The target is a bacterial integron gene cassette protein.

Target sequence: MNMQLLQDIVEREFPDIISSTVLGEVNELRIFLNDGSFMDVWLSLKLNGRYSYHWERRALDNTVYRHDNAPHLKWQSVSTFPKHYHDGSEGNVTASYISDDPEMAVREFLLFVRETVTLRNE

Starting nanobody, numbered sequentially along the chain: QVQLVESGGALVQPGGSLRLSCAASGFTLRGYVVRWYRQAPGKEREWVAGILMFLPIPSYEDSVKGRFTISRDDARNTVYLQMNSLKPEDTAVYYCAAVDLWESTTRRSYAYWGQGTQVTVSS

A model of the two together, with the target as the first chain:
Amino acid sequence: MNMQLLQDIVEREFPDIISSTVLGEVNELRIFLNDGSFMDVWLSLKLNGRYSYHWERRALDNTVYRHDNAPHLKWQSVSTFPKHYHDGSEGNVTASYISDDPEMAVREFLLFVRETVTLRNE
Amino acid sequence: QVQLVESGGALVQPGGSLRLSCAASGFTLRGYVVRWYRQAPGKEREWVAGILMFLPIPSYEDSVKGRFTISRDDARNTVYLQMNSLKPEDTAVYYCAAVDLWESTTRRSYAYWGQGTQVTVSS
Repeated sequence: MNMQLLQDIVEREFPDIISSTVLGEVNELRIFLNDGSFMDVWLSLKLNGRYSYHWERRALDNTVYRHDNAPHLKWQSVSTFPKHYHDGSEGNVTASYISDDPEMAVREFLLFVRETVTLRNE
Repeated sequence: QVQLVESGGALVQPGGSLRLSCAASGFTLRGYVVRWYRQAPGKEREWVAGILMFLPIPSYEDSVKGRFTISRDDARNTVYLQMNSLKPEDTAVYYCAAVDLWESTTRRSYAYWGQGTQVTVSS
């Protein structure tokens, strides 16, 4: 997957919530958000289909949100294993239904960000 | 014909439970965020809960967390709000809205609204 393509997509489609983006060294994209949080997108170059979409908010409200598919045994009971979702904290893990297509998944997770930020401002 | 209809509102005693439904016709909810709002007499409308239909991911206002559960039924094109441990302060007209967040937020998002369903929790 070309990370520049993802960078172009998010900057074009989500200018309302994004302040800037930076391409990382190992197939990683950091998306800085207007509220001071950020999202890290990582797609493995070695492990085909392995990903992480992480929304970092600990500096704002002590929460994190992440979709990833690393097959850690502690999550084997999650119905979508190896896909799992860290919902508000690292230890609160539930099923993940995020798309396996990175272009769609980044859009889906940024729509989640957009909704969450909208609700906190209301 | 596009329509969003709430149902399930009733009079219940404190500590009771109700299940509200928000059914859509003429469009599919899958592409939307469904939000529940409530408005008590003389109060401003407040957000209660929401669900991103496409993920799905629920969210809740702090005062209802642990008591209310939002869920979906894609086959019936319906969202439910299960309301447990009801309190008199939950008395309100409850509205559902389907919000299209896929449109640019540089333009105001538009929503379909239901007409509301009355929930009364009487001590």

All structures and binding outcomes here come from computation, not measurement.

Does T105->Y in the binder's CDR3 improve binding to the target?

Prediction: No, it is roughly neutral. T105 only grazes target R114, whereas the larger tyrosine rests against both R114 and D16 of the target. The added contact brings no clear benefit, so the starting design remains the reference, the best design so far against which each step is judged.

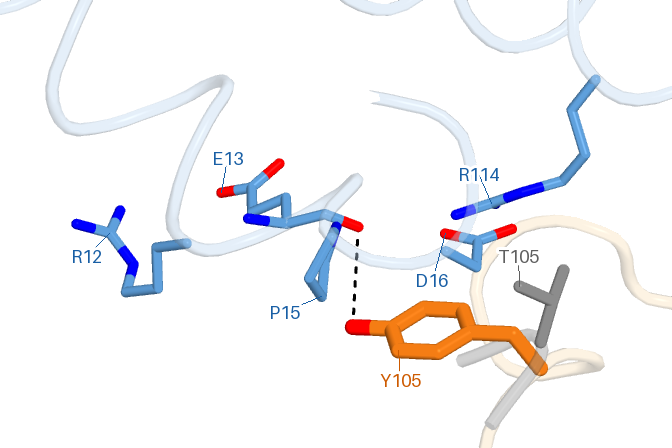
Binder T105->Y near target D16 and R114, with the old side chain in gray, the new one in orange and target residues in blue. Each close-up shows one of several predicted models, with close polar atoms joined by dashes; the text goes by what most predictions agree on, which may be fewer bonds.

For binding to the target, is the L52->F variant in CDR2 an upgrade or a downgrade?

Prediction: A downgrade. In the reference, binder L52 lies against target F112 and E115. The variant cannot be placed reliably on the target, so its contacts are unknown. Both side chains are hydrophobic, which suggests that the trouble lies in the size or flat shape of the ring. L52 stays.

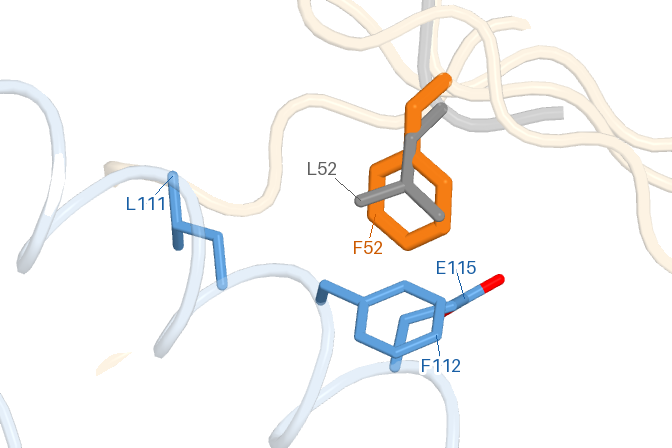
Binder L52->F with target L111, F112 and E115.

Gain, loss or no change from V33->N in the binder's CDR1?

Prediction: A large loss. V33 sits against target E115, and with asparagine there is no dependable model of the complex. Asparagine reaches farther than valine, and its amide may have the wrong length or geometry for the space beside the glutamate. The substitution is dropped.

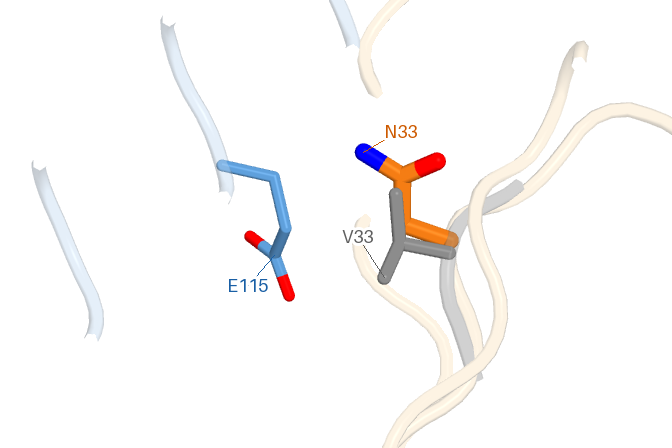
Binder V33->N, laid onto the earlier design's pose, beside target E115.

Does R107->P in the binder's CDR3 compromise recognition of the target?

Prediction: No, recognition is essentially unaffected. Neither arginine nor proline keeps up a contact with the target from this position. Removing a charge and restricting the backbone can be disruptive, but this part of the loop appears to tolerate both. The reference is unchanged.

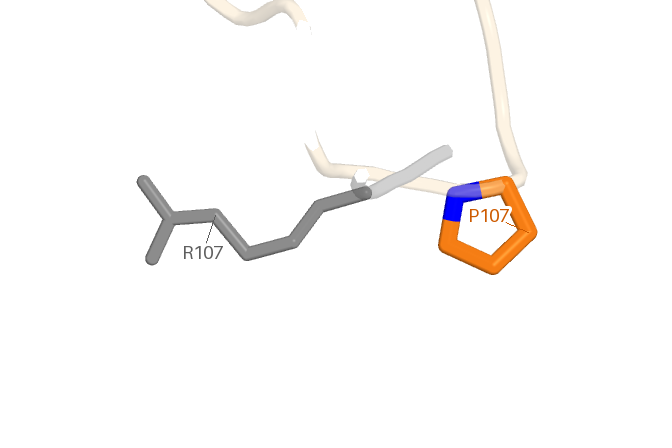
Binder R107->P, with the old binder laid onto the new pose and no target residue close enough to draw.

Would V33->Y in CDR1 be a gain or a loss for binding to the target?

Prediction: A large loss. This step puts a bulky aromatic ring where the binder's compact valine meets target E115, and the variant has no trustworthy bound arrangement. Taken with the asparagine result, it suggests that there is little room here for a longer side chain. The reference keeps V33.

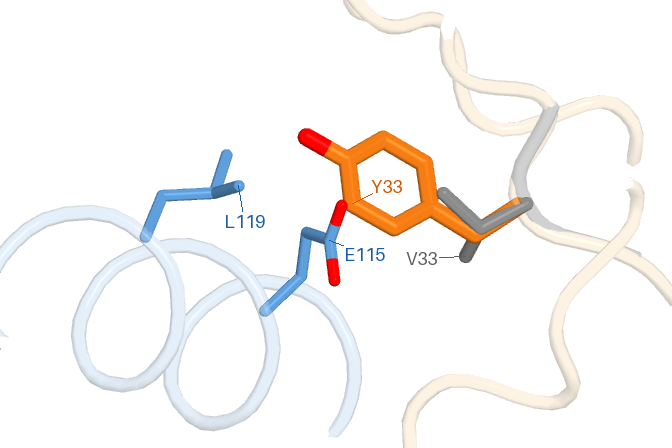
Binder V33->Y, superimposed on the earlier design's pose, with target E115 and L119.

Does R35->V in the binder's CDR1 improve binding to the target?

Prediction: No, it makes binding far worse. R35 forms a salt bridge with target E115, and valine has neither the charge nor the reach to do so. The variant's placement is too uncertain to read contacts from, but losing that charge pair is a likely cause. R35 is retained.

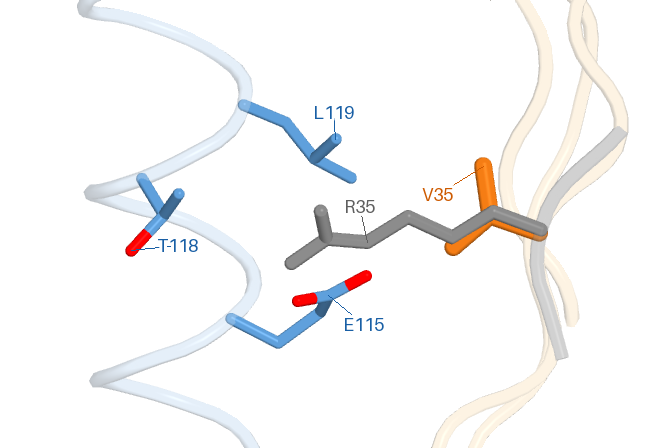
Binder R35->V, laid onto the earlier design's pose, with target E115, T118 and L119.

Is the binder's F54->W variant in CDR2 an upgrade or a downgrade for binding?

Prediction: A downgrade. F54 rests on E108 and L111, which lie about one turn apart on a target helix. Tryptophan keeps the aromatic character, yet yields no reliable picture of the complex. Its larger double ring may fit this patch less well, and the reference keeps phenylalanine.

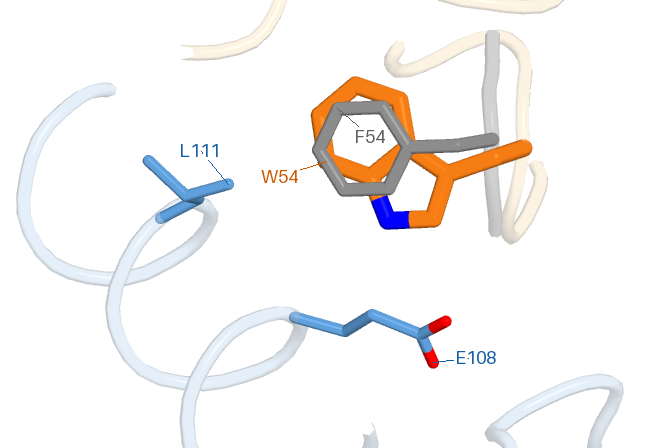
Binder F54->W beside target E108 and L111.

Gain, loss or no change from P56->N in the binder's CDR2?

Prediction: A large gain. Proline and asparagine both lie against Y97 in a target loop, so the contacts alone do not explain the difference. One possibility is that removing the proline ring frees the backbone and lets CDR2 settle more comfortably. P56->N is carried forward in the new reference.

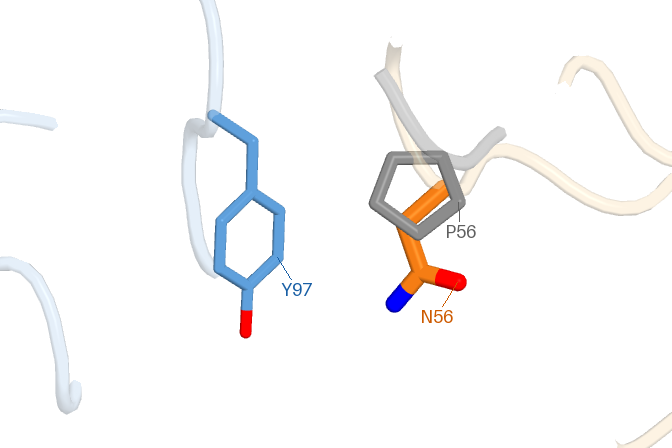
Binder P56->N next to target Y97.

Does R30->G in the binder's CDR1 compromise recognition of the target?

Prediction: No, recognition stays about the same. R30 has no lasting contact with the target, and glycine makes none either. That is probably why a long, charged side chain can be removed at so little cost. The substitution is not kept.

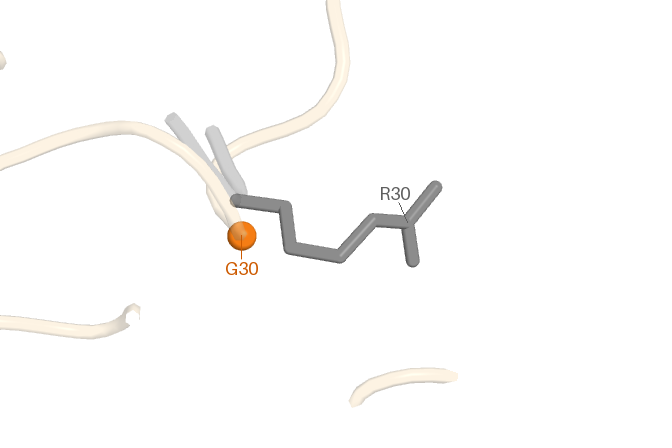
Binder R30->G, with no target residue near enough to be shown.

Would L101->V in CDR3 be a gain or a loss for binding to the target?

Prediction: A gain. Binder L101 makes a backbone hydrogen bond to target R114 and leans on target E115. Valine gives up both and meets target L111 instead. Pairing two hydrophobic side chains may suit this spot better, even at the price of a hydrogen bond. L101->V joins P56->N in the reference.

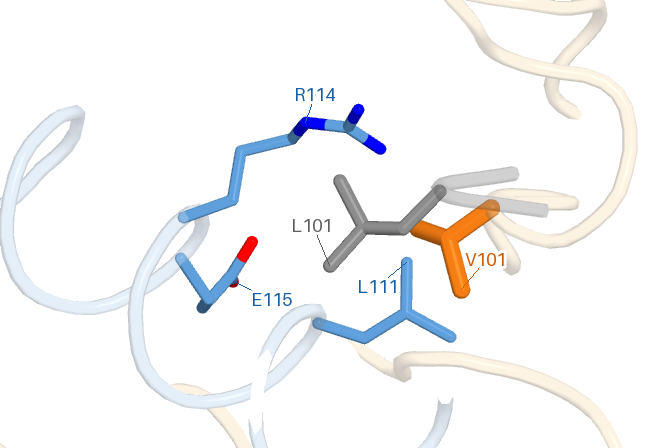
Binder L101->V with target L111, R114 and E115.

Does L55->R in the binder's CDR2 improve binding to the target?

Prediction: No, it makes binding much worse. L55 nestles against target I98 and E108. Arginine could in principle pair with the glutamate, but no convincing bound structure emerges. The position probably needs leucine's nonpolar bulk next to I98, which a long, charged side chain replaces poorly. L55 stays.

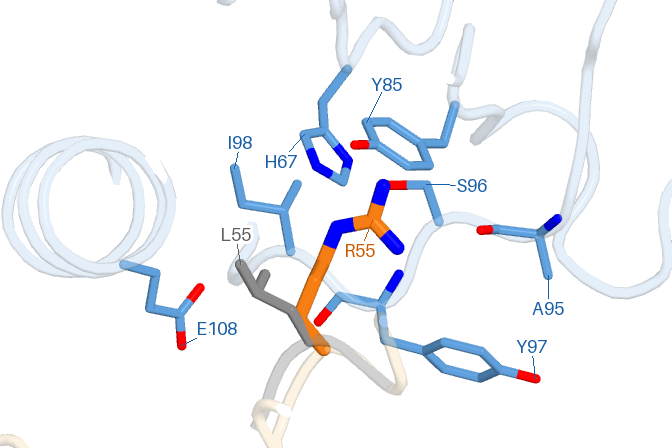
Binder L55->R, laid onto the earlier design's pose, among target residues including Y85, Y97, I98 and E108.

For binding to the target, is the V33->S variant in CDR1 an upgrade or a downgrade?

Prediction: An upgrade. In the current reference, binder V33 only brushes target E115, while serine forms a hydrogen bond with it. Asparagine and tyrosine can also donate hydrogen bonds, yet both fare far worse in earlier steps, so the likely advantage is a donor on a very short side chain. V33->S enters the reference alongside P56->N and L101->V.

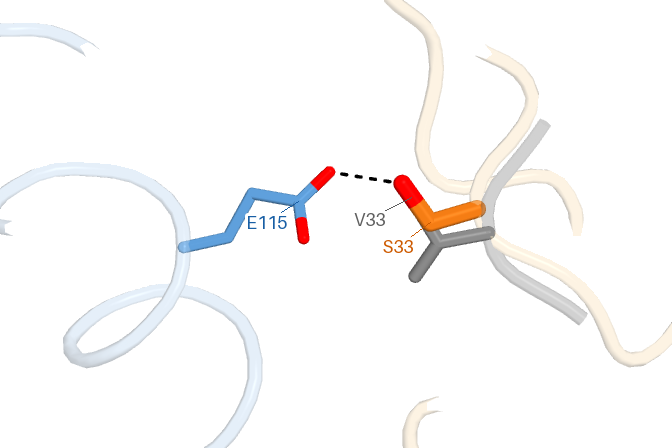
Binder V33->S beside target E115.

Gain, loss or no change from L55->A in the binder's CDR2?

Prediction: A large loss. Alanine still touches target E108 but no longer reaches target I98. The effects also spread: binder I57 loses target Y85, and binder W102 loses target E108. A new contact between binder L52 and target L111 does not make up the difference. Together with the arginine result, this points to a need for both size and nonpolar character, and leucine is retained.

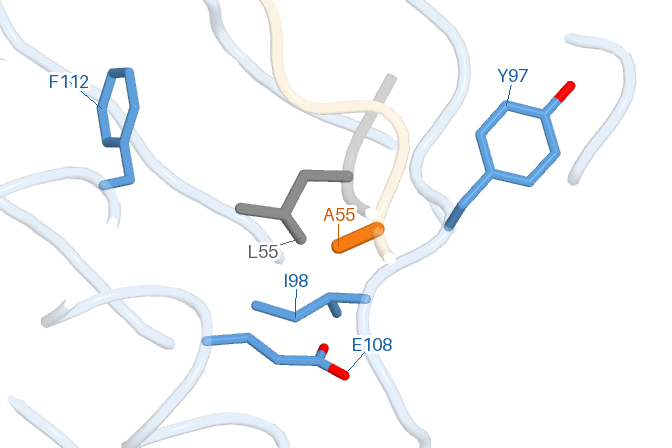
Binder L55->A with target Y97, I98, E108 and F112.

Does R35->K in the binder's CDR1 compromise recognition of the target?

Prediction: Yes, recognition is severely compromised. In the reference, R35 forms its salt bridge with target E115 and also lies along target L119. Lysine keeps the positive charge but retains only a glancing contact with E115. Since valine also does badly here, arginine's reach and its broad guanidinium group seem to matter along with its charge. R35 stays.

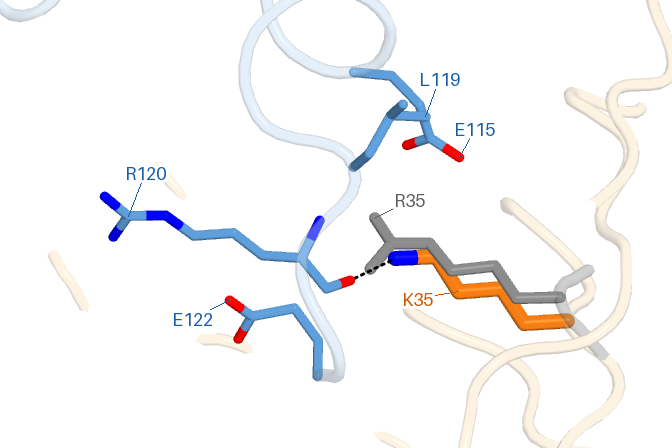
Binder R35->K with target E115, L119, R120 and E122.

Would R30->G in CDR1, now made on the current reference, be a gain or a loss for binding?

Prediction: Neither one. The binder has acquired V101 and S33 since this substitution was first tried, but position 30 still makes no persistent contact with the target as either arginine or glycine. It appears to lie outside the working interface, and the reference keeps R30.

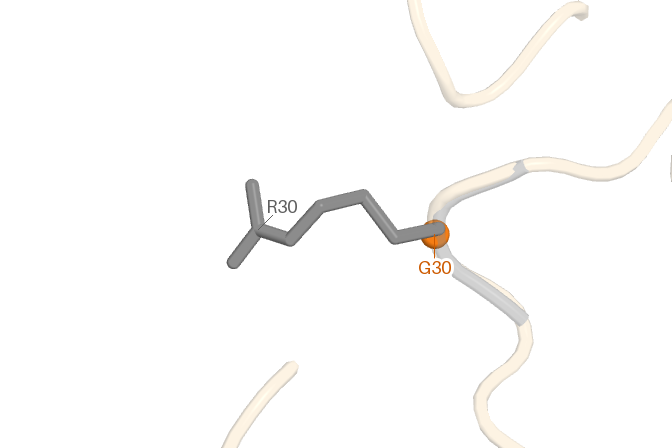
Binder R30->G, with no target residue within drawing distance.

Does F54->L in the binder's CDR2 improve binding to the target?

Prediction: No, it makes binding worse. Phenylalanine covers target E108 and L111, whereas leucine reaches only E108. Nearby, binder L52 also loses its contact with target E115. With the larger tryptophan and the smaller leucine both falling short, a single aromatic ring seems the closest fit of the three. F54 is retained.

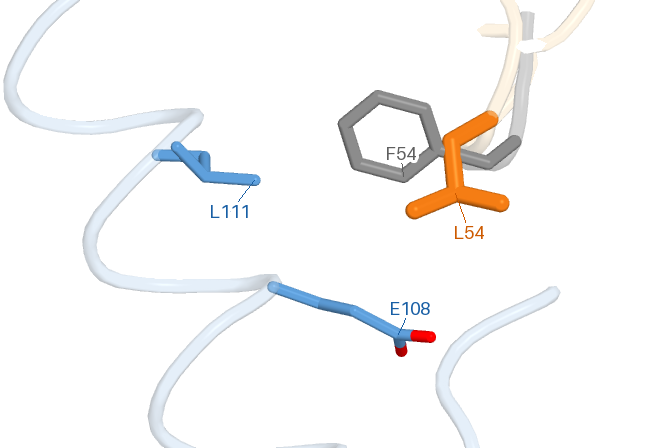
Binder F54->L beside target E108 and L111.

The best design of the series carries V33->S, P56->N and L101->V. It is predicted to bind far better than the starting nanobody, and its interface is modelled with confidence.

Final sequence: QVQLVESGGALVQPGGSLRLSCAASGFTLRGYSVRWYRQAPGKEREWVAGILMFLNIPSYEDSVKGRFTISRDDARNTVYLQMNSLKPEDTAVYYCAAVDVWESTTRRSYAYWGQGTQVTVSS

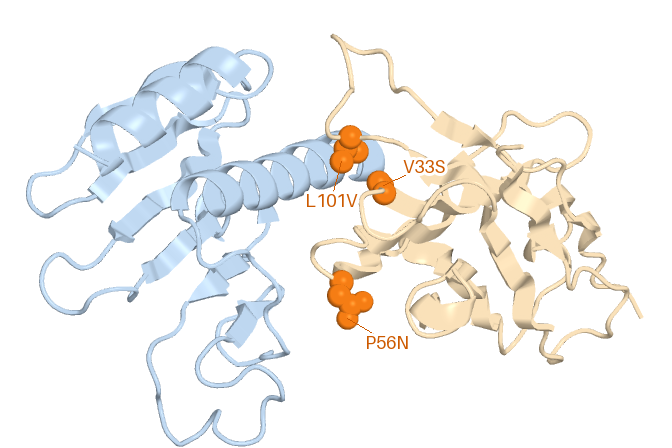
The whole final complex, with the target in pale blue, the binder in pale orange and the side chains that differ from the start as orange spheres.

The predictions favor a binder that gives target E115 well-fitted polar partners and covers the surrounding surface with hydrophobic side chains of suitable size. In CDR1, that means arginine at 35 for the salt bridge and a small hydrogen-bond donor, serine, at 33. In CDR2, they favor leucine at 52 against target F112 and E115, phenylalanine at 54 across target E108 and L111, leucine at 55 reaching target I98, and asparagine over proline at 56 beside target Y97. In CDR3, they favor a compact valine at 101 against target L111.

Other binder residues complete the modelled interface: framework W47 on target L119, I57 on target Y85 and F112, and W102 across target M104, R107, E108 and L111. No step varies them, so their best side chains remain an open question.

The changes to avoid, according to the predictions, are longer side chains at binder position 33, bulkier ones at 52 and 54, smaller ones at 54 and 55, a positive charge at 55, and replacing R35, even with lysine. The substitutions tried at binder positions 30, 105 and 107 make little computed difference.